User: What is the target, and where does the binder sit on it?

Model: The target is a PCC domain-containing protein from Actinoplanes, possibly just one domain of it. The binder is a nanobody, and its site spans a helix, several strands and neighboring loops, with many charged side chains. All structures are models, and every effect on binding is a prediction from those models rather than a measurement.

User: The target sequence is MDIESDGSRIFVRVDRGEDVVATVRLAVERLDLSAAVVTSGVGMVQAAELGSAAGGGKRSFPGLLDLSSLSGSVLRRHGTQVARLQAVLNDARNRTVGGRLIAARCHGVVGVLLAAVDLSMDVSEPPR

The starting nanobody, numbered sequentially along its chain, is EVQLVESGGGLVQAGGSLRLSCAASGFISDDLYFTWYRQAPGKEREWVAAINSDGNTFYADSVKGRFTISRDNSKNTVYLQMNSLKPEDTAVYYCNVYENLRSGETASYWGQGTQVTVSS

In silico complex, binder last:
Amino acid sequence: MDIESDGSRIFVRVDRGEDVVATVRLAVERLDLSAAVVTSGVGMVQAAELGSAAGGGKRSFPGLLDLSSLSGSVLRRHGTQVARLQAVLNDARNRTVGGRLIAARCHGVVGVLLAAVDLSMDVSEPPR
Amino acid sequence: EVQLVESGGGLVQAGGSLRLSCAASGFISDDLYFTWYRQAPGKEREWVAAINSDGNTFYADSVKGRFTISRDNSKNTVYLQMNSLKPEDTAVYYCNVYENLRSGETASYWGQGTQVTVSS
Repeated sequence: MDIESDGSRIFVRVDRGEDVVATVRLAVERLDLSAAVVTSGVGMVQAAELGSAAGGGKRSFPGLLDLSSLSGSVLRRHGTQVARLQAVLNDARNRTVGGRLIAARCHGVVGVLLAAVDLSMDVSEPPR
Repeated sequence: EVQLVESGGGLVQAGGSLRLSCAASGFISDDLYFTWYRQAPGKEREWVAAINSDGNTFYADSVKGRFTISRDNSKNTVYLQMNSLKPEDTAVYYCNVYENLRSGETASYWGQGTQVTVSS
């Protein structure tokens, strides 16, 4: 992977053969972010796995798909990184599938844009 | 509580083989995504290989053809068979698992790592 950041805006290049979700999560770890919002993801993938919104069943798509949208969050809660990413993908006949992105292998390159979110902002009362 | 314990690291000569194990315990569902990462001295942690719950495998280009990830669901254990080892493979190897939460979020848990040293 390759990471470029201007402070709050982060571009992650996912290289061929890397898993898109794993790479995004690792980028957030490398940047030591408590929270990030994924705003876009574009590129060709294969072996995509999509879950339902309720976290139930999943479907596997072994062939090539065009990732046209990726959005969601990567957060740290009680020391554990949690992520929820939603994807829109298209096949060669422009048939669209969507769902929670569990995994997808990068074919060529995938670009992912993130925004860092400062959850360290204390919305509680200041100390007296 | 999810716990991941890596084992099987050690010192090996270039061209040799090692088999890493990652034993998982705790709140692991049958919908698990296991990943191996490694971190060489002075470098960032990098993704190495992954296996999904359907048994599909994925590899970084630098290890493809030399490393094989597999899992034994009866033991809740993931393996990384490392063949044709090179000095560049020297690193601490970490096991990671993604656990699906009821919210649709996926939690990430890390093992403590096992050292692999490849001498020329």

What does the swap N100D in CDR3 do?

Model: It is predicted to boost binding. The binder's Asn100 hydrogen-bonds to the target's Arg100, and aspartate turns that contact into a salt bridge. Adding a complementary charge with almost no change in shape probably explains the gain. This mutant becomes the reference.

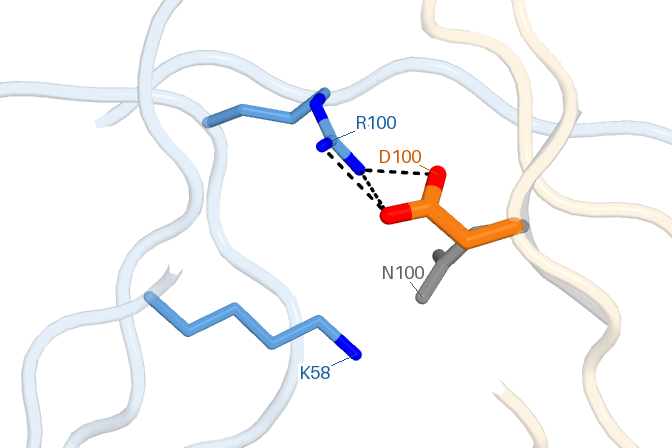
Close-up of N100D near target Lys58 and Arg100, with the old side chain gray, the new one orange and target residues blue. Dashes in these pictures mark polar contacts in a single prediction; the description keeps to bonds found in a majority of the models.

User: What about another aspartate in CDR3, S108D?

Model: The predicted effect is strongly negative. The binder's Ser108 pairs backbone to backbone with target Gln81, and with aspartate the model finds no reliable binding arrangement. The side chain may disturb that close pairing. The reference keeps serine.

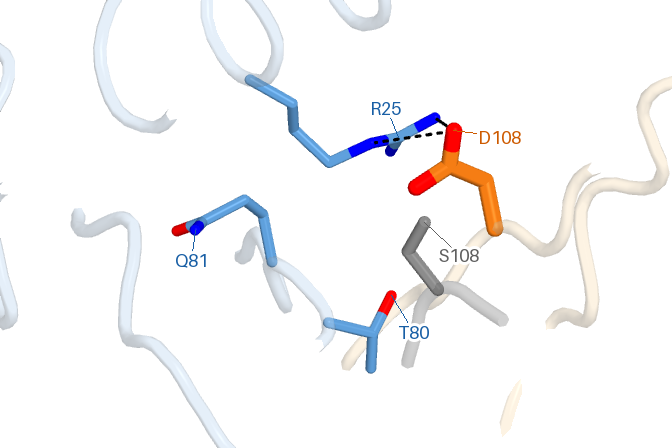
Close-up of S108D with target Arg25, Thr80 and Gln81.

User: And S108W at the same position?

Model: This mutant is a poorer predicted binder than the reference and is set aside. Its placement is also uncertain. A bulky indole may fit badly where the backbone meets target Gln81, though size cannot be the whole story, since the smaller aspartate fares worse.

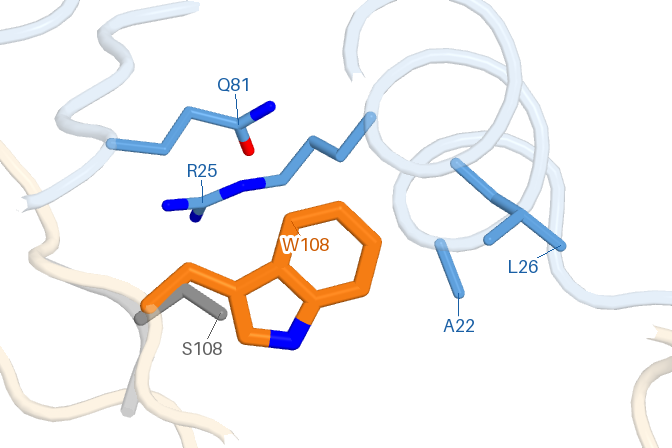
Close-up of S108W with target Ala22, Arg25, Leu26 and Gln81.

User: How does E105H, also in CDR3, fare?

Model: It is computed to be unfavorable, so glutamate stays. The binder's Glu105 forms a salt bridge with target Arg77 and rests against Val82. The mutant has no dependable modelled position, plausibly because histidine cannot supply the negative charge that pairs with the arginine.

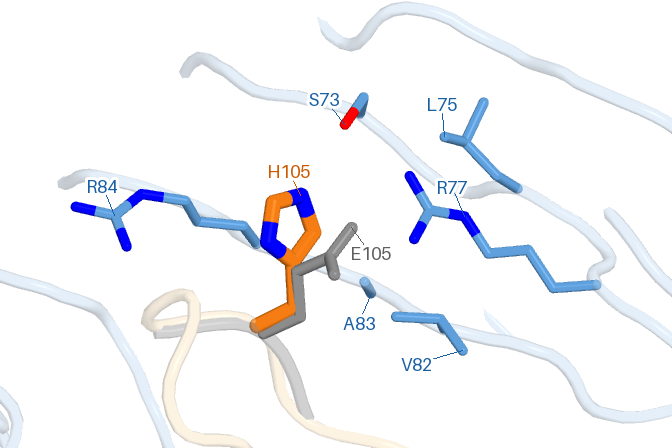
Close-up of E105H with target Ser73, Leu75, Arg77, Val82, Ala83 and Arg84.

User: What happens with S103T in that loop?

Model: Predicted binding is about the same, and the reference stands. Serine and threonine both hydrogen-bond to target Arg84 through their backbone, which needs no particular side chain. Elsewhere, binder Tyr98 gains a hydrogen bond to the backbone of target Ala22 and binder Ser108 meets Arg25, while binder Tyr37 loses touch with Leu26.

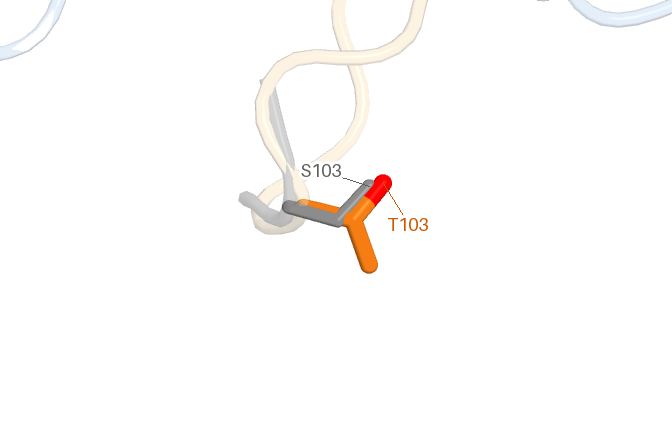
Close-up of S103T, with no target residue near enough to be drawn.

User: What does N52D do in CDR2?

Model: It is expected to hurt and is not kept. The binder's Asn52 lies against target Glu49 and hydrogen-bonds to it. Aspartate would put one negative charge beside another, which may be why the model cannot place this mutant with confidence.

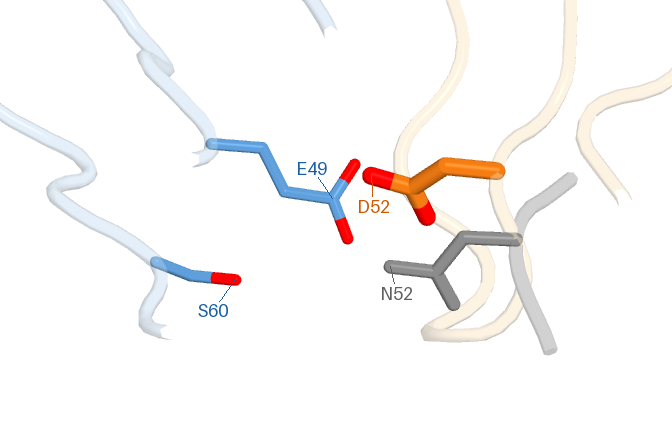
Close-up of N52D with target Glu49 and Ser60.

User: How about S108N?

Model: Asparagine is predicted to diminish binding sharply, so serine remains. No convincing complex emerges to preserve the backbone pairing with target Gln81. Since acidic, aromatic and neutral polar replacements all lose ground, this position seems to suit a small side chain.

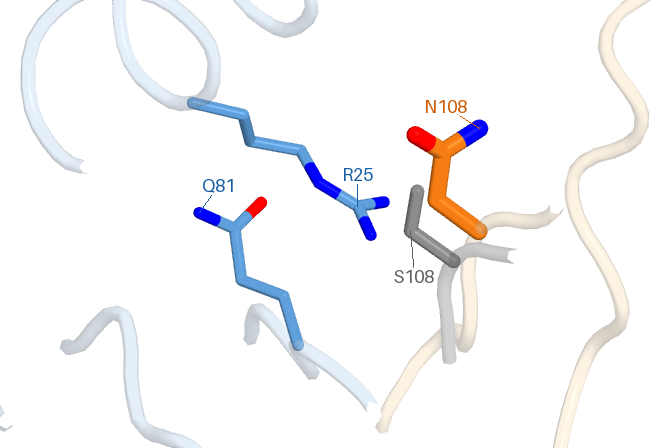
Close-up of S108N with target Arg25 and Gln81.

User: And S103Y?

Model: The predicted effect is neutral, leaving the reference as it is. Tyrosine keeps serine's backbone hydrogen bond to target Arg84 and adds no contact. The side chain here probably points away from the target.

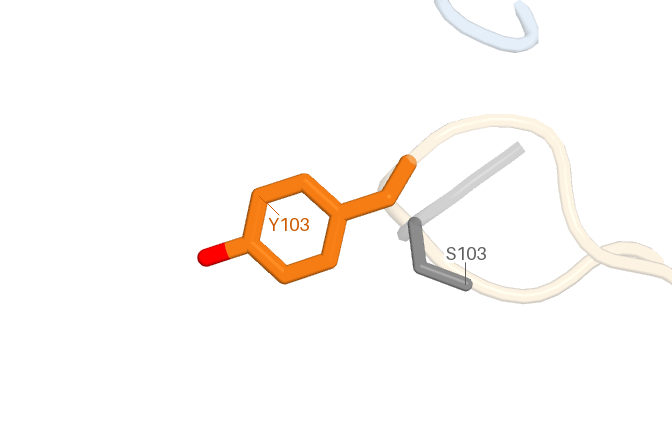
Close-up of S103Y, with no target residue close enough to be shown.

User: What about Y33T+D100N, in CDR1 and CDR3?

Model: The pair is computed to be unfavorable and is dropped. In the reference, binder Tyr33 leans on target Ala103 and binder Asp100 forms its salt bridge with target Arg100; the mutant's placement is unreliable. D100N undoes the earlier favorable swap and likely contributes, but the effect of shrinking Tyr33 cannot be separated out.

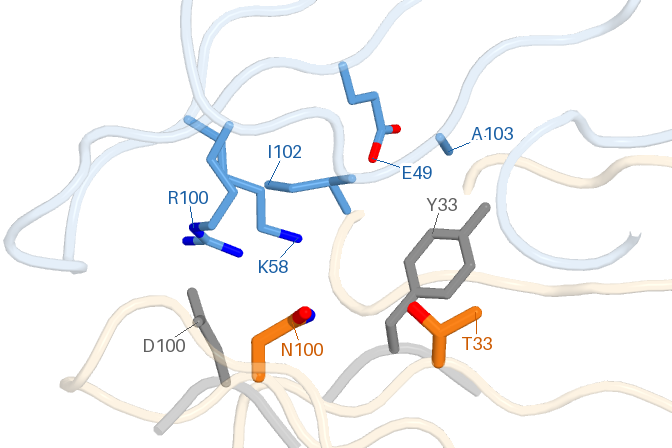
Close-up of Y33T+D100N with target Glu49, Lys58, Arg100, Ile102 and Ala103.

User: What does G104N do in CDR3?

Model: It makes a far poorer predicted binder, and glycine stays. The backbone of binder Gly104 hydrogen-bonds to target Arg84 and Arg100, whereas the asparagine mutant finds no clear fit. Glycine may allow a turn or a close approach that a side chain obstructs.

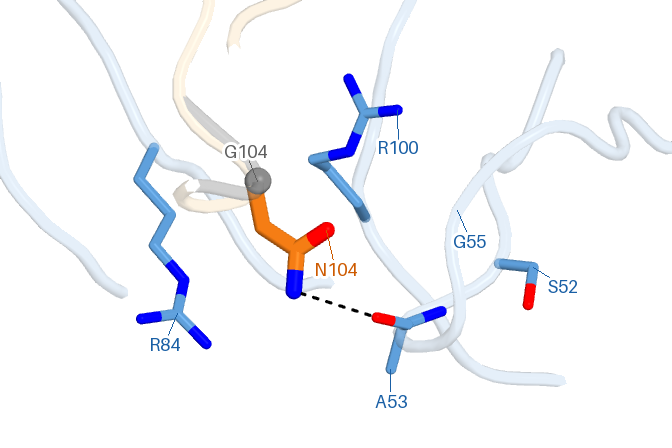
Close-up of G104N with target Ser52, Ala53, Gly55, Arg84 and Arg100.

User: And Y109G, at the end of that loop?

Model: This swap is expected to hurt considerably and is not carried forward. The ring of binder Tyr109 lies against target Thr80, and without it the modelled placement becomes uncertain. Glycine removes that surface and may also loosen the backbone beside Ser108.

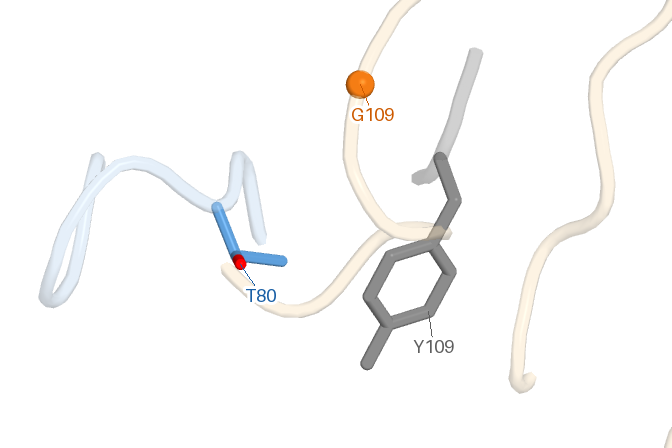
Close-up of Y109G with target Thr80, the mutant laid onto the reference's pose.

User: How does Y98H in CDR3 compare?

Model: Its predicted effect is negative, so the reference holds. Binder Tyr98 rests against target Arg25, and histidine keeps that contact while adding a hydrogen bond to the same residue. These contacts do not explain the loss.

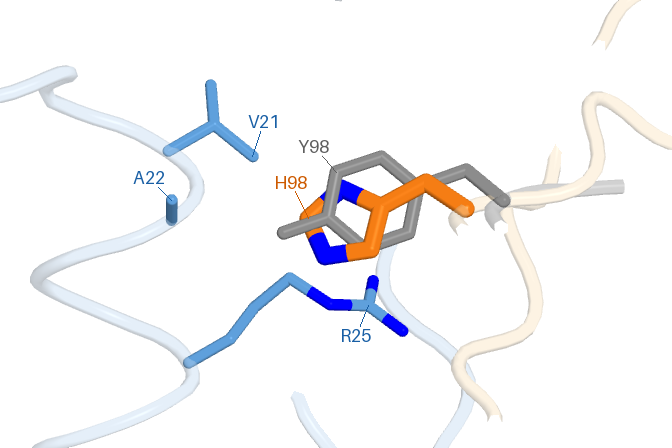
Close-up of Y98H with target Val21, Ala22 and Arg25.

User: What about N52L+Y59S, both in CDR2?

Model: Together they are computed to be favorable, and both enter the reference. Binder Leu52 still lies against target Glu49, without asparagine's hydrogen bond. Binder Tyr59 has a backbone hydrogen bond to target Arg105, whereas Ser59 only grazes Gly17.

Nearby, binder Tyr33 shifts from target Ala103 to Lys58 and Ile102, binder Arg45 gains a backbone hydrogen bond to Arg30, and binder Phe58 leaves Ala47. The gain may come from this resettling, but neither swap can be credited alone.

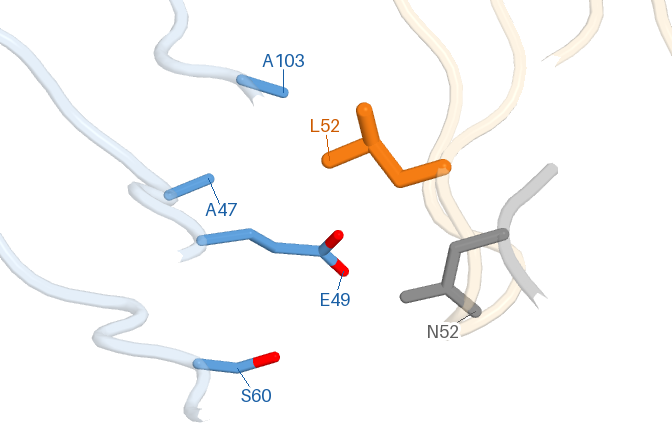
Close-up of N52L with target Ala47, Glu49, Ser60 and Ala103.

User: What does Y98R do?

Model: It is predicted to boost binding greatly, and this mutant becomes the reference. Binder Tyr98 touches target Ala22 and Arg25. Arginine keeps the Arg25 contact, forms a salt bridge with Asp19 and hydrogen-bonds to the backbone of Ile102. Binder Thr106 also gains a hydrogen bond to target Arg100. A long, positive side chain apparently reaches partners that neither tyrosine nor histidine engages from here.

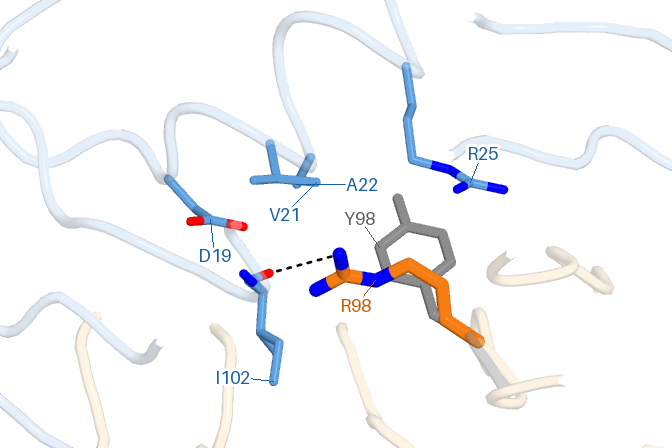
Close-up of Y98R with target Asp19, Val21, Ala22, Arg25 and Ile102.

User: And D100L+L101V in CDR3?

Model: The predicted effect is strongly negative, and neither swap is kept. Binder Asp100 now forms salt bridges with target Lys58 and Arg100, which leucine trades for a nonpolar contact with Ile102. Binder Leu101 only brushes target Val82, and valine makes no lasting contact.

Binder Thr106 loses its bond to target Arg100, and new hydrogen bonds from binder Tyr33, Ser53 and Thr106 do not compensate. The lost charge is the likeliest cause, though the swaps are not separated.

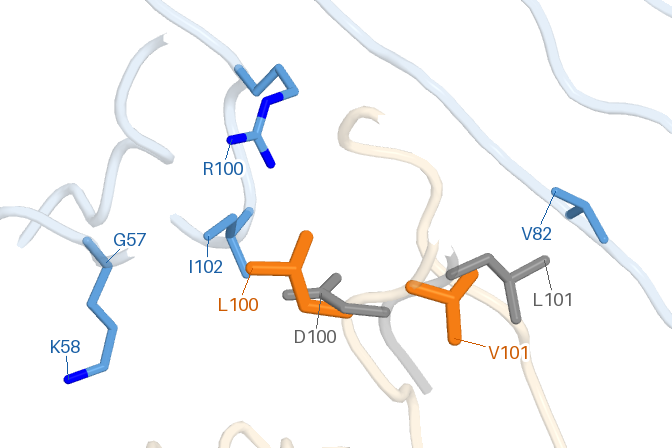
Close-up of D100L+L101V with target Gly57, Lys58, Val82, Arg100 and Ile102.

User: What happens with S53N in CDR2?

Model: Predicted binding hardly changes, so serine stays. Binder Ser53 hydrogen-bonds to target Glu49 through both backbone and side chain, while asparagine has no steady partner. Binder Thr106 also loses its bond to target Arg100. Contacts gained by binder Leu52 with Glu49 and Ala103, and by binder Phe58 with Ala47, may offset these losses.

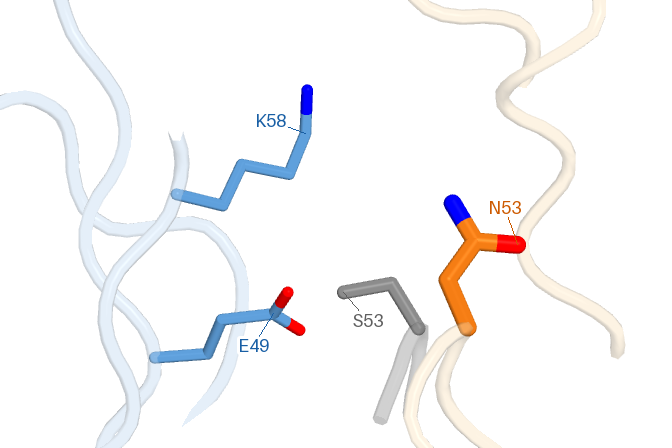
Close-up of S53N with target Glu49 and Lys58.

User: Which design comes out best overall?

Model: The one carrying N52L+Y59S+Y98R+N100D. It is a far better predicted binder than the starting nanobody, and its interface is modelled with confidence.

Its sequence is EVQLVESGGGLVQAGGSLRLSCAASGFISDDLYFTWYRQAPGKEREWVAAILSDGNTFSADSVKGRFTISRDNSKNTVYLQMNSLKPEDTAVYYCNVREDLRSGETASYWGQGTQVTVSS

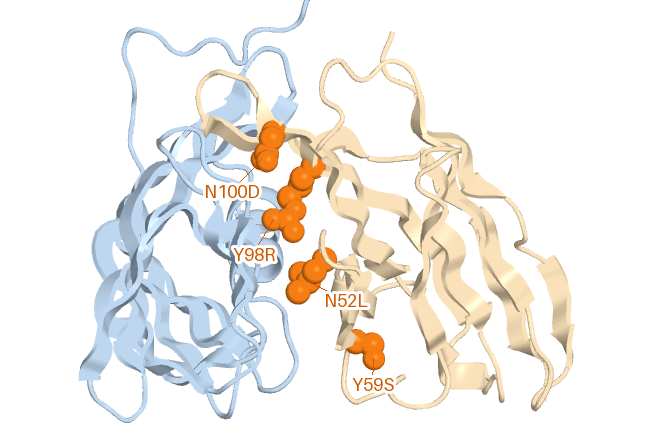
The whole final complex, with the target pale blue, the binder pale orange and the side chains that differ from the start as orange spheres.

User: What does this target want from a binder?

Model: The predictions favor well-placed charges in CDR3: arginine at binder position 98 for target Asp19, aspartate at 100 for target Lys58 and Arg100, and glutamate at 105 for target Arg77. They also favor keeping binder Gly104, the small Ser108 paired with target Gln81, and the Tyr109 ring against target Thr80. Binder Thr106 adds backbone pairing with target Ala83.

Outside CDR3, the preferred design has Leu52 together with Ser59, while binder Tyr33 covers target Lys58 and Ile102. Framework Trp47 and Tyr37 lie against the target's Gly17 to Asp19 loop and Leu26, respectively, though neither is varied. Binder positions 53 and 103 tolerate the swaps tried.

The predictions argue against removing the acidic groups at binder positions 100 and 105, enlarging 104 or 108, stripping the ring from 109, using histidine at 98, or placing a negative charge at 52 beside target Glu49.